Substitutions in a minibinder against nucleoside 2-deoxyribosyltransferase

An isoleucine on a glycine-rich helix marks the binding site on this target, the nucleoside 2-deoxyribosyltransferase of Desulfitobacterium. Valine, methionine and aromatic side chains extend it into a largely hydrophobic patch, with several charged residues nearby.

Target sequence: MKAYIGIKYHHDCRNRVTIEKIASILEDAGYETSCIIRDKEKWGSVTLAPNELMEATFKEIDSSNVVVIDVTEKGVGLGIESGYAYAKGIPVYIVAKKGSEMSNTMLGISKKVLIYEELEDMVTMFSK

Starting minibinder, 74 residues: GEPVSEELRERLRKLKEEVLKAGEELAKEDGEEVEYKAQAEWFEKQAKEALESPKEAERTVLFFEVAYNILASR

All structures and outcomes here are computed, and none has been checked by experiment.

That isoleucine is target Ile80, which the starting binder meets with Gln39 and Phe43 from helix 2 and Phe63 from helix 3. Binder helix 1 reaches target Val76 through Leu26. Each mutant is built on and compared with the template, meaning the best design so far.

Scored Leu62Val. Predicted verdict: neutral. On binder helix 3, leucine rests against target Tyr86 and Ala87, and valine keeps both partners. A smaller aliphatic side chain appears sufficient to cover this spot, but it brings no advantage, and the template keeps Leu62.

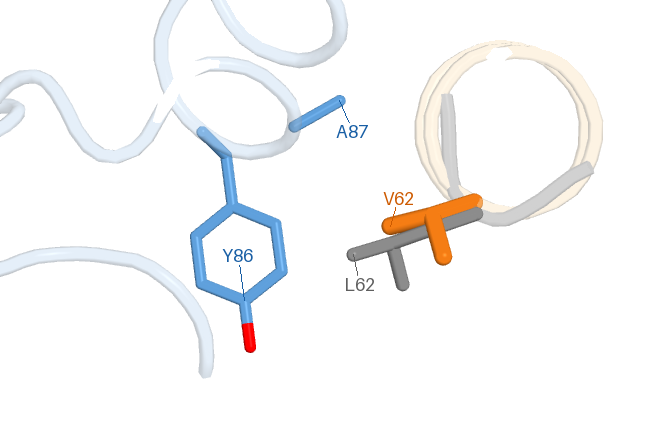
Leu62Val beside target Tyr86 and Ala87, with the old side chain in gray, the new one in orange and target residues in blue. Here and below, any dashes link polar atoms that lie close in one sampled model; the description keeps to bonds found in a majority of the models.

The binder with Glu41Lys+Ser73Gly is expected to bind more avidly than the template. Glu41 on helix 2 only grazes target Asn51, as loop residue Ser73 does target Lys74 and Ser103. Neither replacement holds a lasting contact, so the interface does not explain the gain, and neither can be credited alone. Both enter the template.

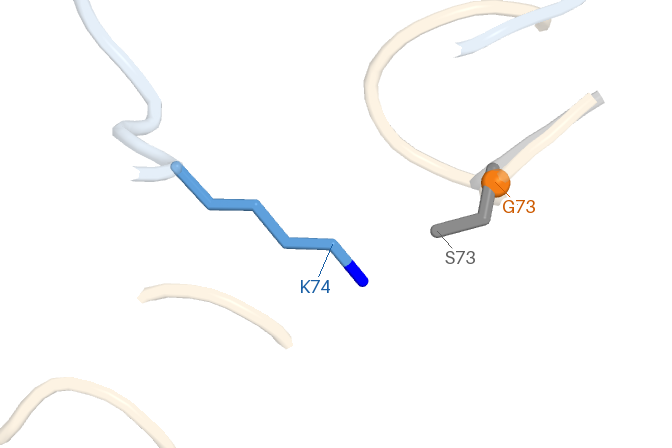
Ser73Gly shown with target Lys74.

Variant Val66Pro is predicted to be strongly affinity-lowering. Val66 on helix 3 fits against target Gly83, Tyr86 and Ile109, whereas the mutant cannot be placed reliably on the target. Proline lacks the amide hydrogen needed for helical hydrogen bonding and probably distorts this contact helix. Val66 stays.

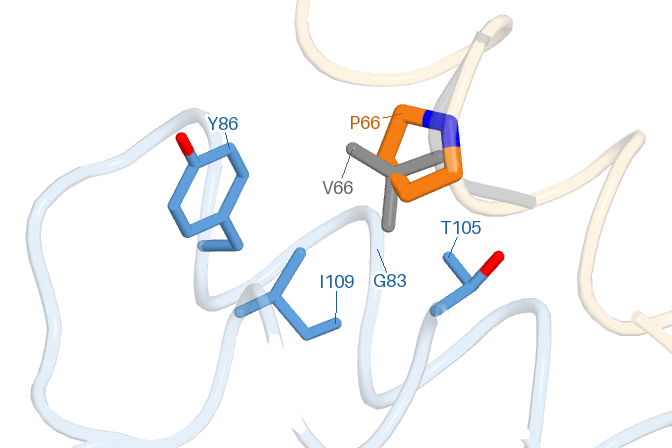
Val66Pro with target Gly83, Tyr86, Thr105 and Ile109.

The Leu71Pro variant is modelled to bind far worse. Leu71, late in helix 3, lies against target Val76, and with proline there the binding geometry becomes uncertain. The likely cost is a disturbed helix end together with the loss of a hydrophobic contact. The template is unchanged.

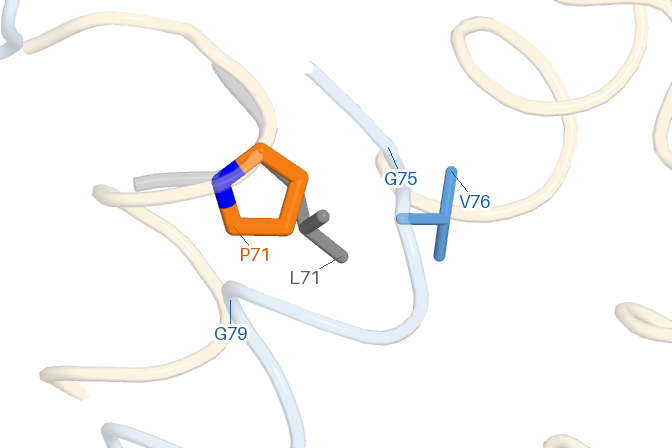
Leu71Pro near target Gly75, Val76 and Gly79.

Scored Tyr36Phe. Predicted verdict: gain. This helix 2 ring touches target Val76 before and after, so the partner is the same and only the hydroxyl goes. A wholly nonpolar ring may be easier to bury beside a valine, whose side chain offers no hydrogen bond. Phe36 is carried forward.

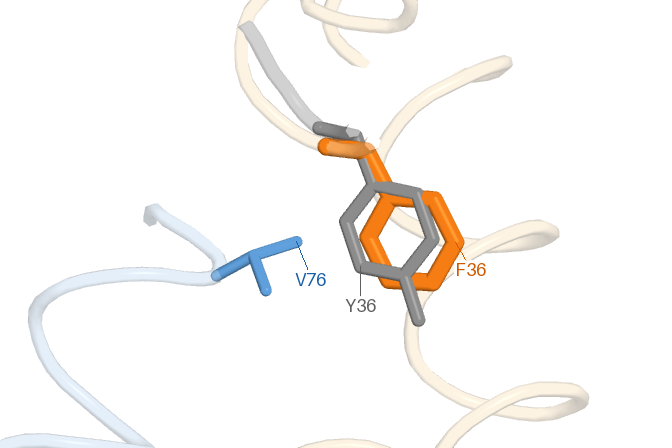
Tyr36Phe next to target Val76.

With Glu32Tyr, the binder is expected to hold the target more tightly than the template does. Position 32 on helix 2 trades a salt bridge to target Lys8 for packing against target Val76. Binder Glu35 and Gln39 now meet target Pro50, with Gln39 hydrogen bonding to its backbone and leaving target Val76 and Ile80. The ring's broader surface, or the accompanying rearrangement, seems to outweigh the ion pair. Tyr32 joins the template.

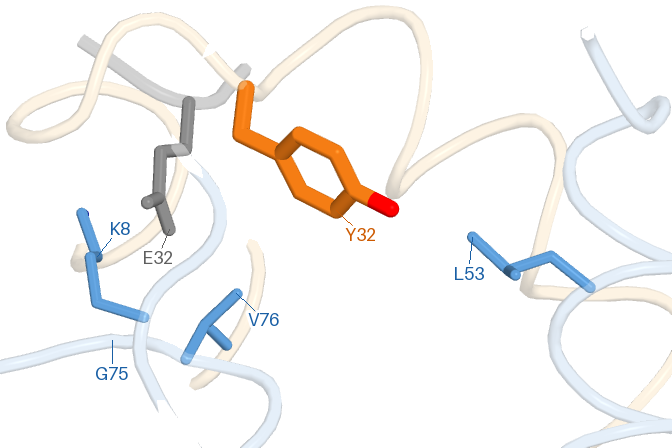
Glu32Tyr among target Lys8, Leu53, Gly75 and Val76.

Variant Asn69Asp is computed to lower affinity sharply. Either residue on helix 3 contacts target Thr105, but helix 2 loosens: binder Glu35 leaves target Pro50, Gln39 loses its hydrogen bond there, and Trp42 parts from target Glu55. A charge held so close to the backbone may be hard to solvate at the interface, though the link to those distant losses is unclear. Asn69 remains.

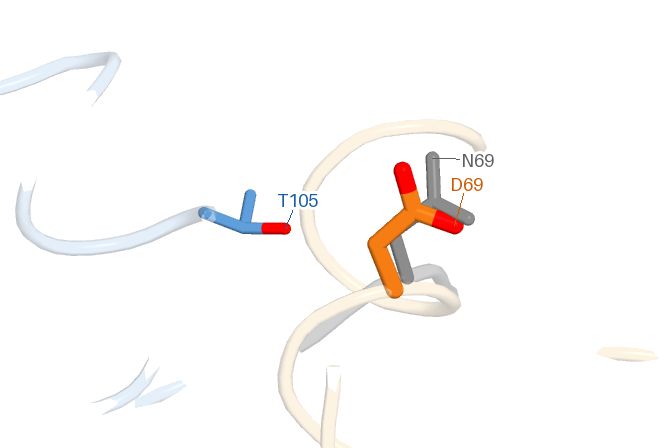
Asn69Asp beside target Thr105.

The Asp30Trp variant is predicted to bind worse. In the template, Asp30 on helix 1 forms a salt bridge with target Lys8, while tryptophan finds no stable partner. Contacts appear elsewhere, including binder Ile70 against target Val76, but binder Phe36 loses that valine and Glu35 and Gln39 lose interactions with target Pro50. Giving up an ion pair for an unengaged ring plausibly explains the decline. Asp30 is retained.

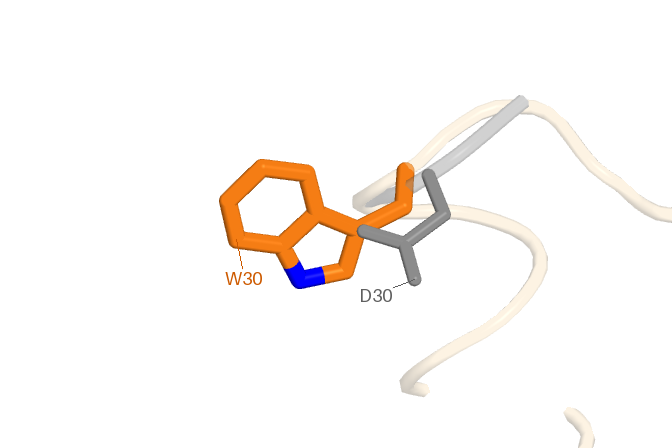
Asp30Trp with the old binder overlaid on the new pose and no target residue near enough to draw.

Scored Trp42Phe+Arg59Met. Predicted verdict: large loss. Trp42 on helix 2 spans target Met54, Glu55, Phe58 and Tyr84, and the smaller phenylalanine falls short of Tyr84. Met59 on helix 3 keeps arginine's packing against target Ala87 and Lys88 without its positive charge. Binder Phe43 also leaves target Met54, and the hold on target Pro50 weakens. The smaller ring is a reasonable suspect, but this pair cannot separate the effects. Neither is kept.

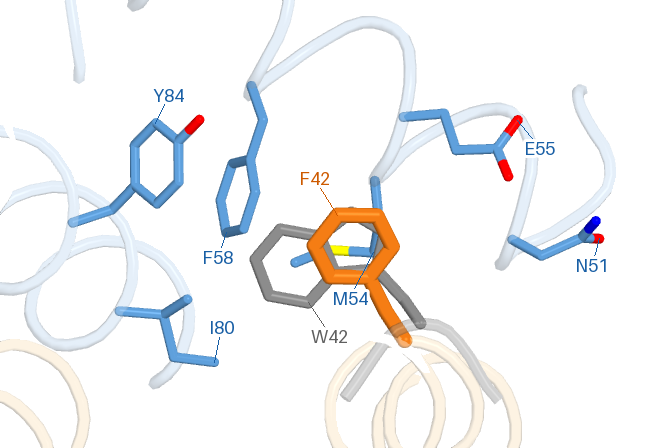
Trp42Phe with target Met54, Glu55, Phe58, Ile80 and Tyr84.

The binder with Gln39Phe is expected to bind much less avidly than the template. Gln39 on helix 2 lies against target Pro50 and Met54 and hydrogen bonds to the Pro50 backbone. Phenylalanine touches target Met54 and Ile80 but cannot make that bond, and binder Glu35, Trp42 and Phe43 all shed contacts. A rigid ring probably crowds a space that suits a slender amide. Gln39 stays.

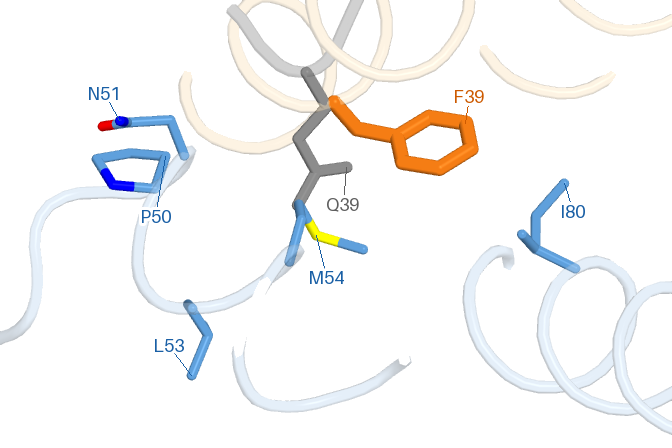
Gln39Phe amid target Pro50, Asn51, Leu53, Met54 and Ile80.

Variant Phe43Leu is predicted to be affinity-enhancing. On helix 2, leucine keeps target Ile80 and gives up Met54. Binder Tyr32 now lies along target Lys8 and hydrogen bonds to the backbone of target Tyr9. Binder Glu35 and Gln39 release target Pro50, and Gln39 returns to target Val76. The smaller side chain may let the helix settle more favorably, and the Pro50 hydrogen bond appears dispensable. Leu43 enters the template.

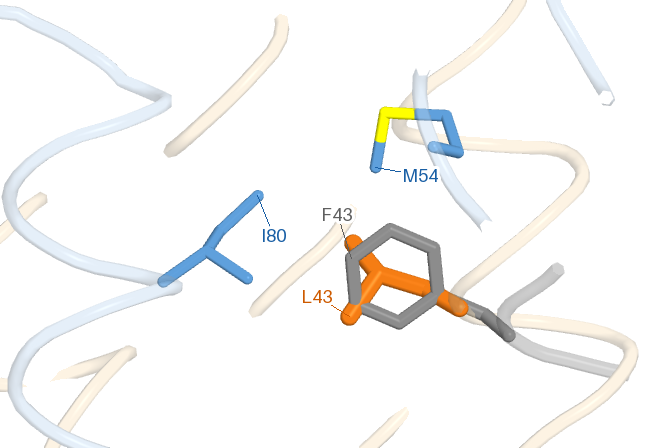
Phe43Leu beside target Met54 and Ile80.

The Glu35Leu variant is modelled to bind about as well as the template. Glu35 on helix 2 hydrogen bonds to target His11, whereas leucine merely brushes target Leu53. Binder Tyr32 gains a hydrogen bond to target His10 and binder Ala38 meets target Met54, which may offset the loss. The template keeps Glu35.

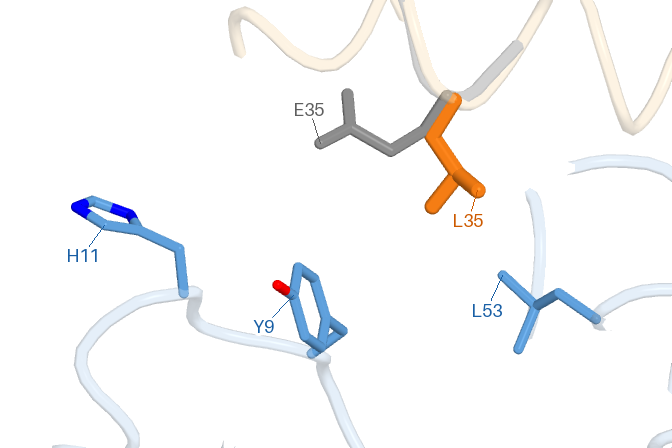
Glu35Leu with target Tyr9, His11 and Leu53.

Scored Asn69Glu. Predicted verdict: neutral. Glutamate preserves the helix 3 contact with target Thr105, while target Lys74 gains packing from binder Leu26 and a salt bridge from binder Glu29. Negative charge alone therefore seems not to explain the aspartate result, although the template has since changed. Glutamate's longer reach and greater helix propensity may make the difference. Asn69 is retained.

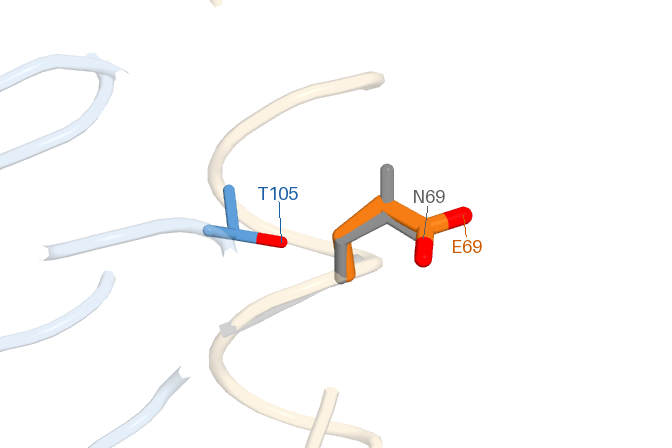
Asn69Glu next to target Thr105.

The binder with Arg59Gln is expected to bind about as avidly as the template. Glutamine on helix 3 still covers target Ala87 and Lys88, adds a hydrogen bond to the Ala87 backbone and removes a positive charge near the lysine. Water may blunt both the old repulsion and the new bond. Arg59 stays.

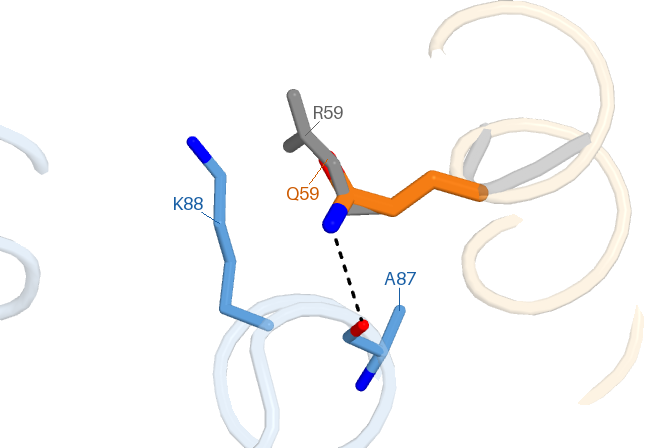
Arg59Gln beside target Ala87 and Lys88.

Variant Arg59Met+Leu62Ile is computed to be affinity-preserving. Both helix 3 positions keep their target partners, Ala87 and Lys88 for Met59 and Tyr86 and Ala87 for Ile62. Tolerance of methionine here suggests, without proving it, that Trp42Phe drives the loss in the earlier pair. The template is unchanged.

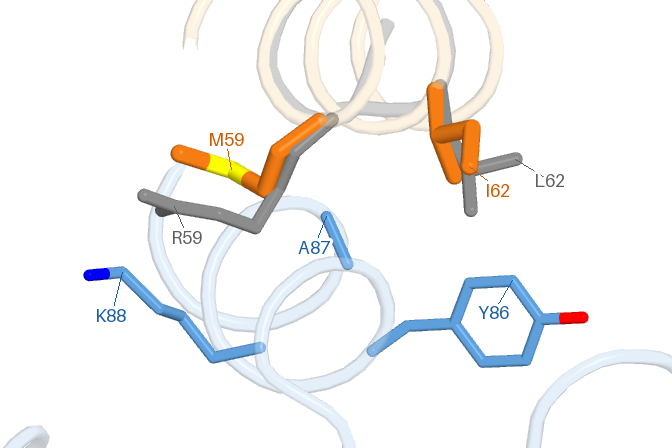
Arg59Met+Leu62Ile with target Tyr86, Ala87 and Lys88.

The Gly23Trp variant is predicted to bind far worse. Gly23 on helix 1 scarcely reaches target Val76, while tryptophan presses against target Met54, Val76 and Ile80. Despite this added packing, binder Asp30 loses its salt bridge to target Lys8, and binder Tyr32 loses both Lys8 and the Tyr9 backbone. The indole probably acts as a wedge, lifting these residues off the target loop. Gly23 remains.

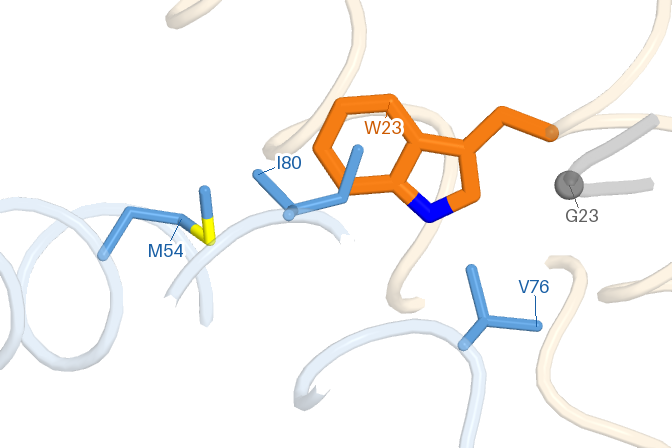
Gly23Trp with target Met54, Val76 and Ile80.

Scored Gln39Tyr+Leu71Trp. Predicted verdict: large loss. Tyr39 on helix 2 keeps target Met54, Val76 and Ile80 and adds Gly77. Trp71 on helix 3 keeps target Val76, hydrogen bonds to its backbone and reaches Ile80, which binder Trp42 no longer touches. The mostly richer contacts do not explain the result. Crowding would fit with Gln39Phe, but neither substitution is isolated, and both are dropped.

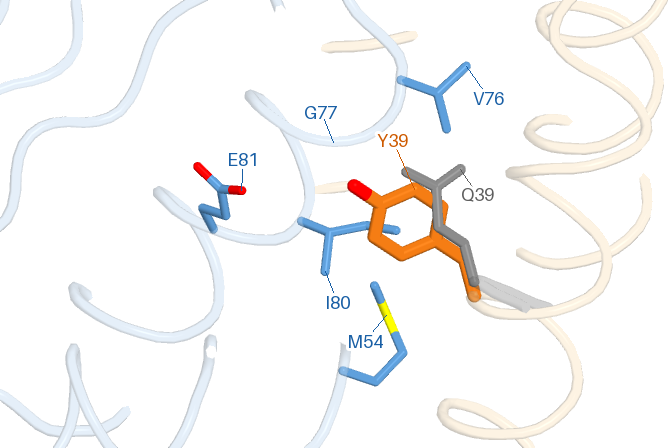
Gln39Tyr among target Met54, Val76, Gly77, Ile80 and Glu81.

With Leu26Met+Ile70Met, the binder is expected to hold the target about as tightly as the template does. Met26 on helix 1 keeps target Gly75 and Val76 and adds Lys74. Met70 on helix 3 keeps target Gly79, Thr105 and Met106 and adds Ser82. Flexible nonpolar chains seem to fit, with their extra reach perhaps balanced by the cost of ordering them. Neither is adopted.

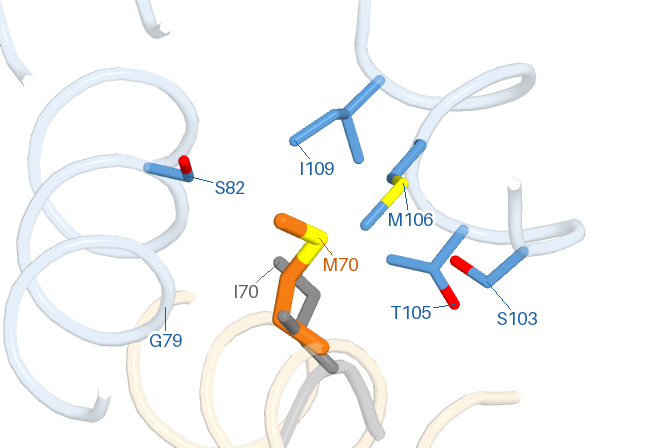
Ile70Met with target Gly79, Ser82, Thr105 and Met106.

The best design overall is the start plus Glu32Tyr+Tyr36Phe+Glu41Lys+Phe43Leu+Ser73Gly. It is predicted to bind far better than the starting design, and its interface is modelled with confidence.

Final sequence: GEPVSEELRERLRKLKEEVLKAGEELAKEDGYEVEFKAQAKWLEKQAKEALESPKEAERTVLFFEVAYNILAGR

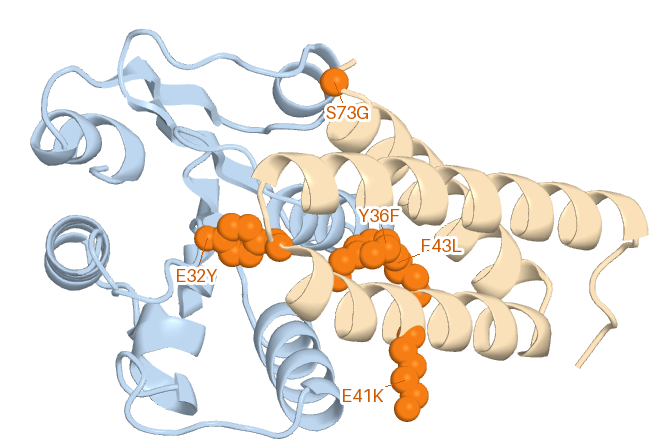
The final complex, with the target in pale blue, the binder in pale orange and side chains that differ from the start as orange spheres.

The predictions favor a closely fitted hydrophobic center. Binder Trp42 spans target Met54, Phe58, Ile80 and Tyr84, with Leu43 and Phe63 also covering Ile80, and leucine is preferred to phenylalanine at 43. Binder Leu26, Phe36, Gln39 and Leu71 surround target Val76, with a nonpolar ring favored at 36 and glutamine over an aromatic at 39. Aliphatic Val66 and Ile70 on the binder cover target Gly83 and Gly79, respectively.

Around this center, the models favor polar partners for the target loop: an acid at binder 30 for Lys8, and tyrosine at 32 for Lys8 and the Tyr9 backbone. Binder Lys45 pairs with target Glu55, and the backbone of binder Arg74 bonds to target Asn104 and Thr105, though neither position is varied. Lys41 and Gly73 are supported only as a pair. Binder positions 26, 35, 59, 62 and 70 accept the alternatives seen in the neutral mutants, and 69 takes asparagine or glutamate.

The predictions argue against proline in helix 3, aspartate at 69, tryptophan at 23 or 30, aromatic bulk at 39 and, less certainly, a smaller ring at 42. They favor side chains sized to the available space over larger ones that simply touch more of the target.